Biochemist: The site on our target, a DUF5666 domain-containing protein from Terriglobia, sets a little valine and isoleucine among many charged side chains. How does a nanobody cover the greasy part without paying too much to strip water from the charges?

The target sequence: MKIKTLGLAILLAAGFLASSATADQPKSYRITIGAVSKVGQAELQPGEYRLVVDEPKVRFIEQKSGKSVELDAKVESGDRKFDSTEIRSAQVDGASQIREIRIGGTKTRIAFD

The starting nanobody, numbered sequentially along its chain: QVQLQESGGGLVQAGGSLRLSCAASGTTVSTNDMGWYRQAPGKEREFVATIFSRGFTFYADSVKGRFTISRDNAKNTVYLQMNSLKPEDTAVYYCAVRPPGGSASSPSDDYWGQGTQVTVSS

Folding the sequences together gives this model.
Amino acid sequence: MKIKTLGLAILLAAGFLASSATADQPKSYRITIGAVSKVGQAELQPGEYRLVVDEPKVRFIEQKSGKSVELDAKVESGDRKFDSTEIRSAQVDGASQIREIRIGGTKTRIAFD
Amino acid sequence: QVQLQESGGGLVQAGGSLRLSCAASGTTVSTNDMGWYRQAPGKEREFVATIFSRGFTFYADSVKGRFTISRDNAKNTVYLQMNSLKPEDTAVYYCAVRPPGGSASSPSDDYWGQGTQVTVSS
């Protein structure tokens, strides 16, 4: 039995077992934001982030502060693994707006409106 | 009015354990992101651990594997179990709540407790 599904059910139903056993966490990835960037309505300062994918939500957690923003995103699987992690942005009204993040070493692509 | 009250701090030998508690009122721990932060003398406040409203957790690299954040929703209380304590863990520990909003904000926008002192002697 895979722990991630049963572990979450046990955690919700019995709490105690999940705190004494390793429960599955959403997948997360380290990313570096190199310049002030917007995602959705939030603004991210440059720094190291943990990107937590908990569909349909994605959360950017700033490593230094533990502060975060959460927003809807589309998580899609591509045909091939990406060679490296890439943050793709567009210029909108003079600001960098994050549109897509590709996770290096995986087929995972995260798209934002 | 949101209020957070930390307790459980004290003096402990290196290698020892402590459990901190954060009792909340005026907010609900299960529907908010709840966190622990710490500040050593002369240093900036640093992130320790978060338990998110949906139940998953996140830790600073310096405490991962030694500290565990948890909550008791019936008691509206968040805990920090600190094991294998080191002198560098010495700090005032603060509980914080970030209401849902989806926007990054400065630390002054969060609600903070009064803090509880943890001192780890070598």

Structural biologist: All the structures and outcomes here are computed predictions, untested by experiment. At the start, the binder's CDR2 lays F52, F56 and F58 across the target's V52 and I61 patch. Binder D33 pairs with target R59, and binder R54 with target D54.

Biochemist: What happens to affinity with Y to K at position 59 and G to S at position 102?

Structural biologist: Predicted affinity holds about steady, so the starting design remains the current lead. Either residue at binder position 59 only grazes target Q63, and S102 loses glycine's faint touch on target V69.

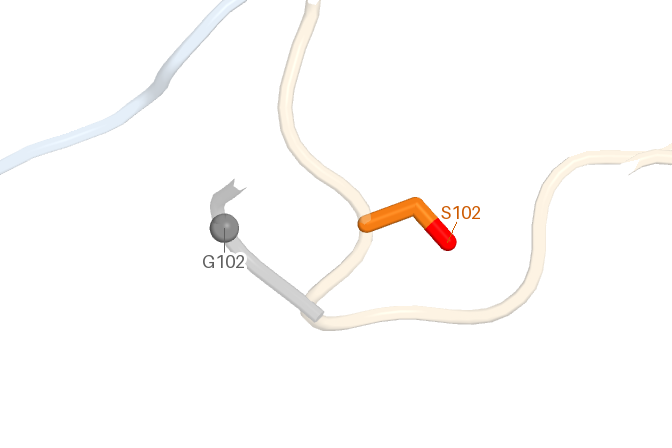
G to S at position 102, old binder overlaid on the new pose, with old in gray, new in orange and no target residue near enough to appear in blue. These views use one predicted model apiece and draw its polar contacts as dashes; only those that persist from model to model count as bonds in the text.

Biochemist: Verdict on F to Y at position 56 with A to V at position 104?

Structural biologist: Predicted beneficial, and this becomes the current lead. Y56 keeps the ring's contacts with target P26 and V52, reaches D54 and R59, and hydrogen-bonds to R59. In CDR3, V104 rests against target V69, which alanine only brushed. A hydroxyl plausibly suits the patch's charged rim, but either mutation could be responsible.

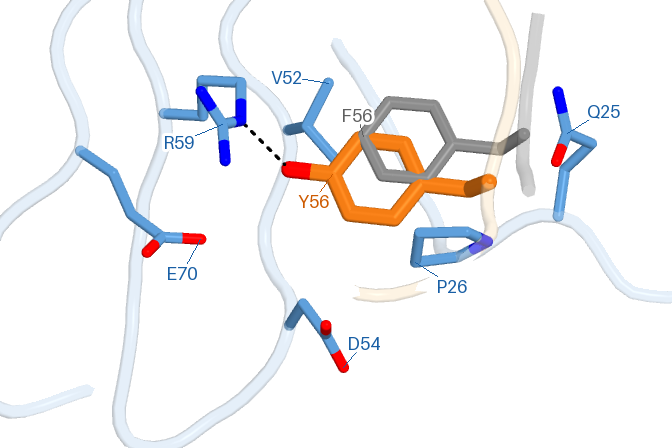
F to Y at position 56, with target P26, V52, D54 and R59.

Biochemist: Any binding benefit from Y to P at position 56 and R to H at position 98?

Structural biologist: None; the pair is a large predicted liability. The binder cannot be placed reliably, so its new contacts are unknown. Binder R98 only skimmed target K67, so I suspect the proline, which removes Y56's ring and hydroxyl and constrains the backbone.

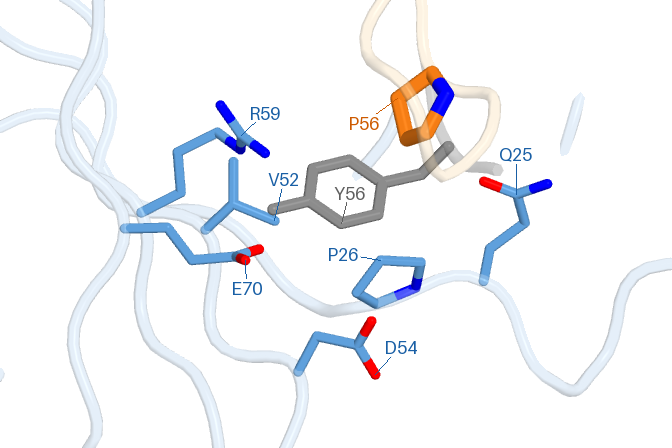
Y to P at position 56, with target P26, V52 and R59.

Biochemist: Is the variant with F to W at position 52 and P to Y at position 107 a weaker or stronger partner?

Structural biologist: Weaker, the prediction says. F52 lay against target R59 and I61; tryptophan trades I61 for V52. The pose shifts, and binder Y56 loses target V52 and R59, perhaps because the indole is too bulky. Y107 also drops proline's light touch on target K67.

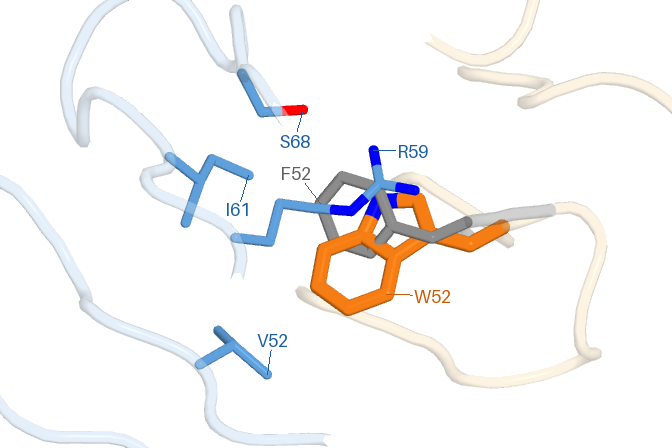
F to W at position 52, with target V52, R59 and I61.

Biochemist: Tell me whether R to L at position 54 with R to K at position 98 raises binding.

Structural biologist: It doesn't; predicted binding falls sharply. Leucine cannot keep the salt bridge to target D54, and binder Y56 stops nestling against target D54 and R59. K98 grazes target K67 as arginine did, making the lost charge pair the likelier cause.

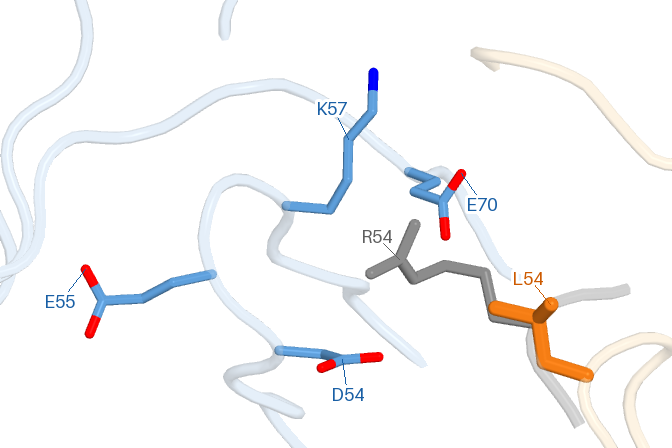
R to L at position 54, with target D54 and K57.

Biochemist: Do Y to L at position 56 and F to P at position 58 cost us anything?

Structural biologist: Yes, much of the modelled binding, and no dependable pose emerges. Binder F58 covered target R50, I61 and Q63, while Y56 covered P26 and V52. Removing both rings probably leaves too little to span the patch, and proline may distort the backbone.

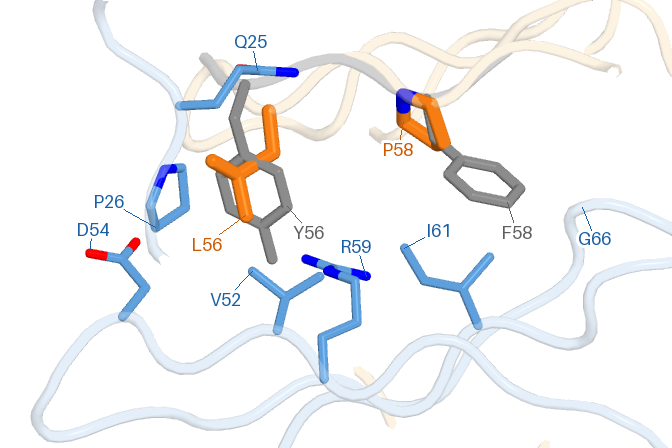
Y to L at position 56 and F to P at position 58, overlaid on the earlier pose, with target V52, R59 and I61.

Biochemist: How does affinity respond to T to W at position 50 and F to Q at position 52?

Structural biologist: It is predicted to fall steeply, with the binder's placement uncertain. T50 sat at the edge of contact with target G66, where tryptophan may not fit, and glutamine removes the ring lying on target R59 and I61. Either could do the damage.

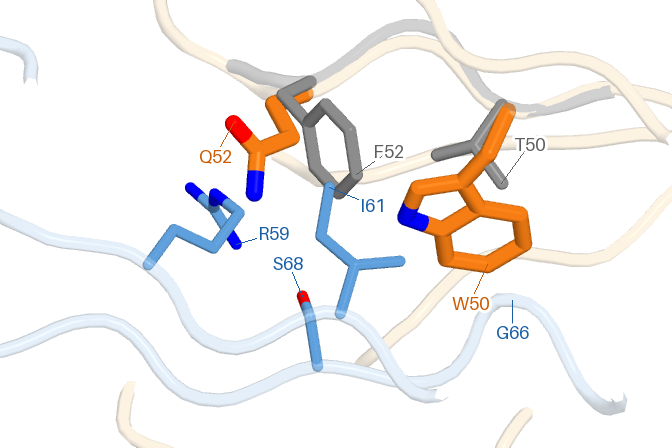
T to W at position 50 and F to Q at position 52, overlaid on the earlier pose, with target R59, I61 and G66.

Biochemist: Your verdict on D to K at position 33 and Y to T at position 56?

Structural biologist: Strongly detrimental in the prediction, with no trustworthy pose. Both original residues engaged target R59. Lysine would bring a like charge to that arginine, and threonine is probably too short to replace tyrosine.

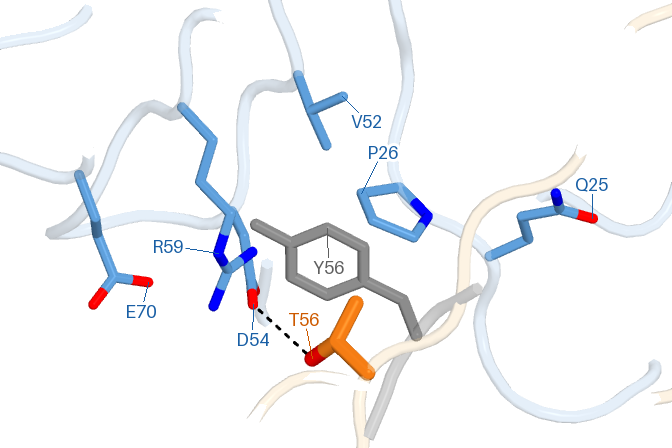
Y to T at position 56, with target P26, V52 and R59.

Biochemist: Any benefit from Y to R at position 56 and F to H at position 58?

Structural biologist: None; expected binding is far worse, and the geometry is unresolved. Arginine might be repelled by target R59, which tyrosine hydrogen-bonded, while histidine offers target I61 a smaller, more polar ring.

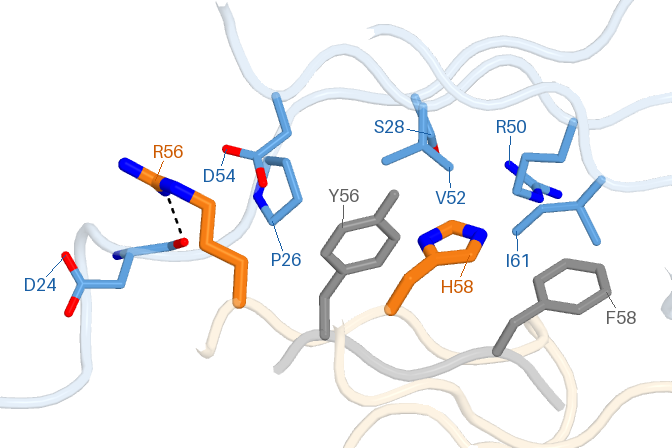
Y to R at position 56 and F to H at position 58, with target R50, V52 and I61.

Biochemist: Weaker or stronger with F to Q at position 58 and P to Y at position 107?

Structural biologist: Weaker, as modelled. Q58 still meets target I61 and hydrogen-bonds to R50 and Q63, while Y107 finds no lasting partner. Binder T57 switches a backbone hydrogen bond from target Q25 to R50, and binder Y56 loses target D54. The new bonds may not repay the loss of a broad, water-excluding ring.

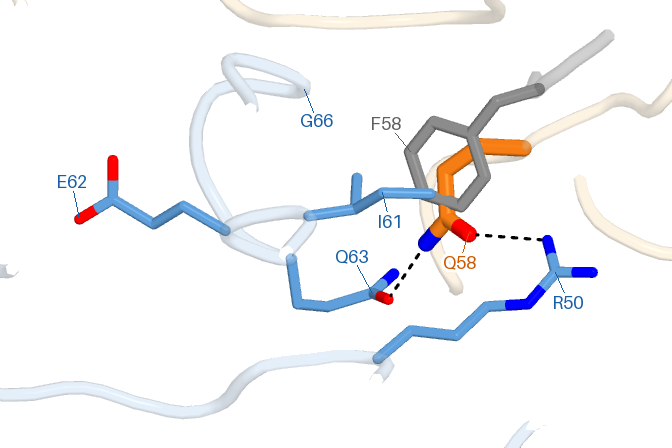
F to Q at position 58, with target R50, I61 and Q63.

Biochemist: Do F to I at position 52 and D to Y at position 110 raise binding?

Structural biologist: They don't; computed binding drops greatly, leaving no reliable pose. Binder D110 had no stable target contact, so I suspect that branched isoleucine cannot replace a flat ring against target R59 and I61.

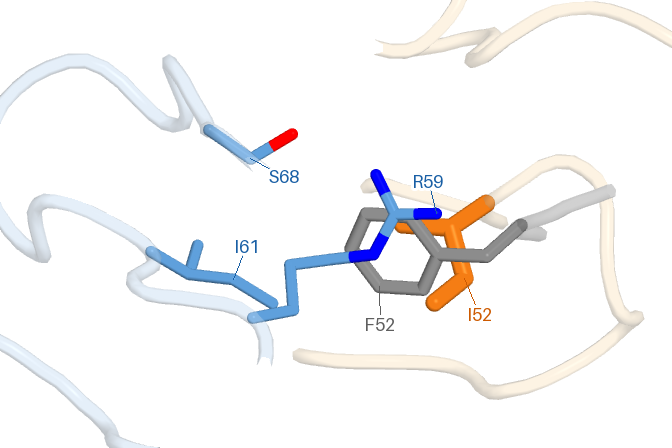
F to I at position 52, with target R59, I61 and S68.

Biochemist: Is there a cost to F to L at position 58 with S to P at position 103?

Structural biologist: Yes, a large predicted one. L58 retains target R50 and I61 but loses Q63, and P103 gives up a slight touch on target S68. The binder shifts, its D61 pairing with target R50 and its R98 bonding to S68, while its F47 and Y56 lose their snug fit against S65 and R59, respectively. Hydrophobicity alone may be insufficient, though the proline could contribute.

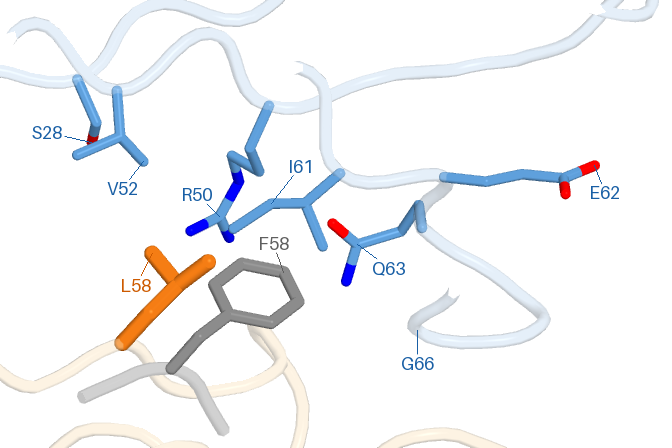
F to L at position 58, with target R50, I61 and Q63.

Biochemist: What happens to affinity with F to Y at position 58 and R to Q at position 98?

Structural biologist: Predicted affinity rises, and both mutations join the current lead. Y58 covers the same target R50, I61 and Q63, and Q98 only brushes target K67 and S68. The contacts don't explain the gain, though removing a positive charge near K67 might help.

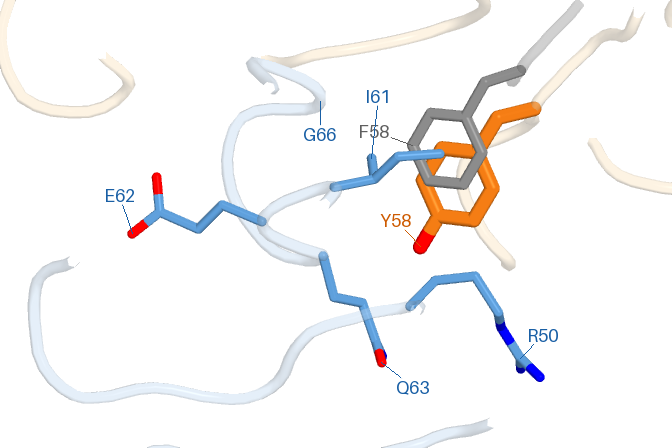
F to Y at position 58, with target R50, I61 and Q63.

Biochemist: Verdict on Y to W at position 58 and S to P at position 105?

Structural biologist: Detrimental, by prediction. W58 keeps tyrosine's target partners, and P105 gains contact with target S68 where serine had nothing steady, so the contacts leave this loss unexplained.

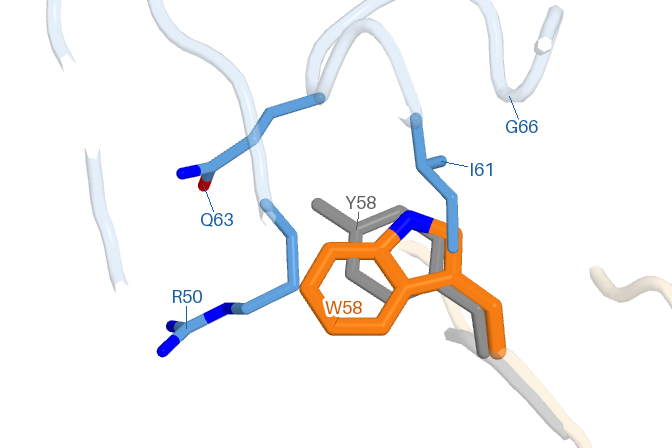
Y to W at position 58, with target R50, I61 and Q63.

Biochemist: Any gain from Y to D at position 58 and V to P at position 104?

Structural biologist: None; it's a predicted liability. D58 forms a salt bridge with target R50 and keeps I61, but loses Q63. P104 keeps target K67 and exchanges S68 for L44 and V69. Binder R54 and D61 also gain bridges to target E70 and R30. Such pairs compete with water and may not compensate for the ring.

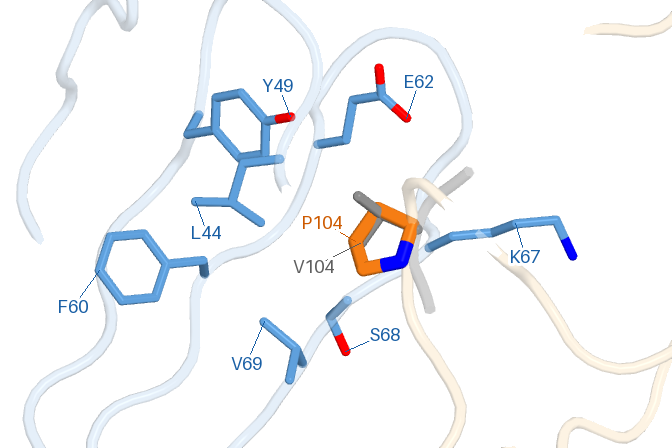
V to P at position 104, with target L44, K67 and V69.

Biochemist: Do R to H at position 54 and Q to G at position 98 make a weaker or stronger partner?

Structural biologist: Far weaker, it appears from the model. Binder R54 held target D54 by a salt bridge and a bond to its backbone, and leaned on K57; histidine merely grazes target R59. G98 loses glutamine's faint contacts. The pose moves, parting binder Y56 from R59 and breaking binder T57's hydrogen bond to target Q25. Arginine's reach and charge probably help anchor the loop.

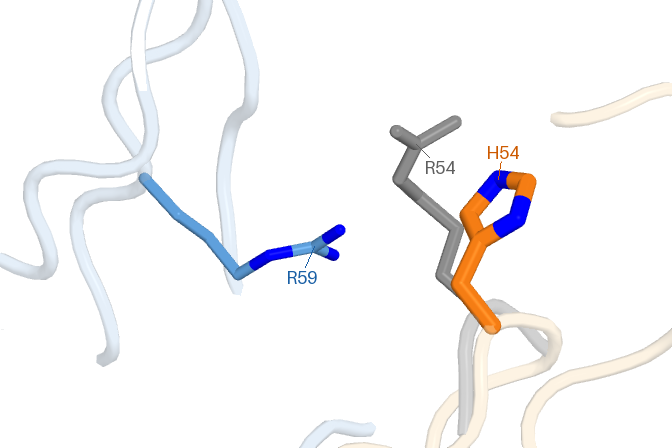
R to H at position 54, old binder overlaid on the new pose, with target R59.

Biochemist: Say whether Y to R at position 56 with Y to K at position 58 raises binding.

Structural biologist: It doesn't; predicted binding plunges, and no convincing arrangement is found. Rings that lay against target R59 and R50 become flexible cations, which those arginines would probably repel.

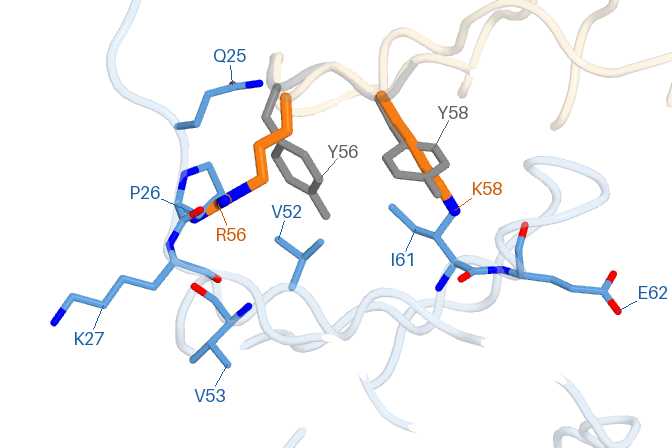
Y to R at position 56 and Y to K at position 58, overlaid on the earlier pose, with target P26, V52 and I61.

Biochemist: Do Y to F at position 58 and G to L at position 102 cost anything?

Structural biologist: No, modelled binding roughly holds, and the current lead stays. F58 has tyrosine's partners, L102 skims target Q41 and A42 as well as V69, and binder R54 gains a bridge to target E70. The hydroxyl at 58 looks dispensable, hinting that Q98 mattered earlier, although L102 clouds the comparison.

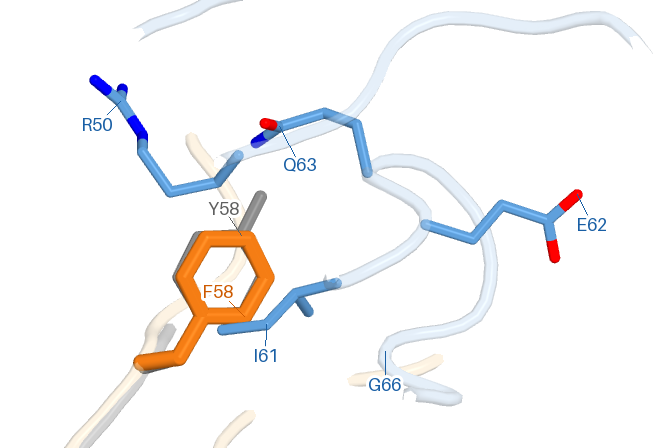
Y to F at position 58, with target R50, I61 and Q63.

Biochemist: What happens to affinity with D to Y at position 33 and Y to T at position 56?

Structural biologist: Computed affinity falls heavily, and the binder has no settled placement. The mutations remove both the acid and the tyrosine that held target R59, a likely cause, though their shares cannot be separated.

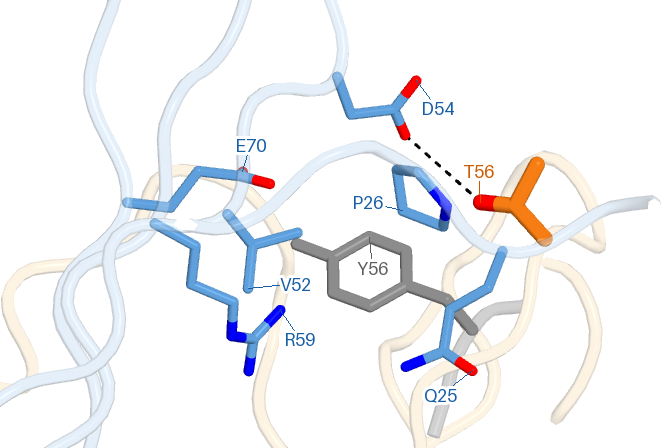
Y to T at position 56, with target V52, D54 and R59.

Biochemist: Which design comes out best overall?

Structural biologist: The one carrying Y56, Y58, Q98 and V104. It is predicted to bind far better than the start, with moderate confidence in its interface.

Its sequence: QVQLQESGGGLVQAGGSLRLSCAASGTTVSTNDMGWYRQAPGKEREFVATIFSRGYTYYADSVKGRFTISRDNAKNTVYLQMNSLKPEDTAVYYCAVQPPGGSVSSPSDDYWGQGTQVTVSS

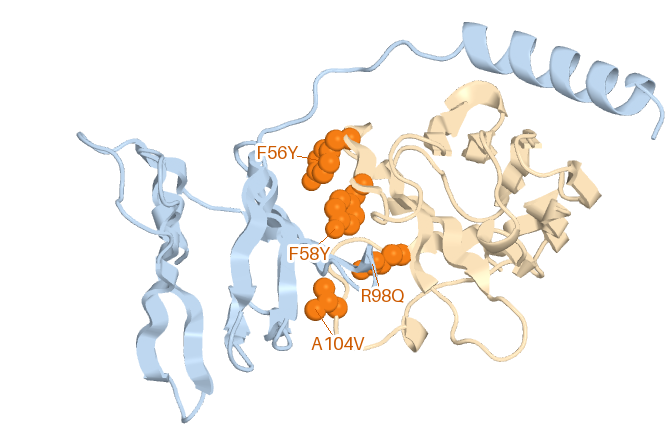
The final complex, target pale blue and binder pale orange, with side chains that differ from the start as orange spheres.

Biochemist: So what does this target want from a binder?

Structural biologist: The predictions favor an aromatic CDR2 face: phenylalanine at 52, tyrosine at 56, and either at 58, covering target V52, I61 and the neighboring arginines. Around it they favor complementary charges, with binder D33 meeting target R59 and binder R54 meeting target D54. Framework Y37 and F47 support the target's S65 loop. Near target K67, the best design offers acidic D110, nonpolar V104 and neutral Q98, though none is tested alone.

Since the mutations come in pairs, the cautions are inferences too: avoid replacing those rings with aliphatic or polar side chains, proline or bulkier tryptophan, breaking the flanking salt bridges, or facing the target's arginines with positive charge.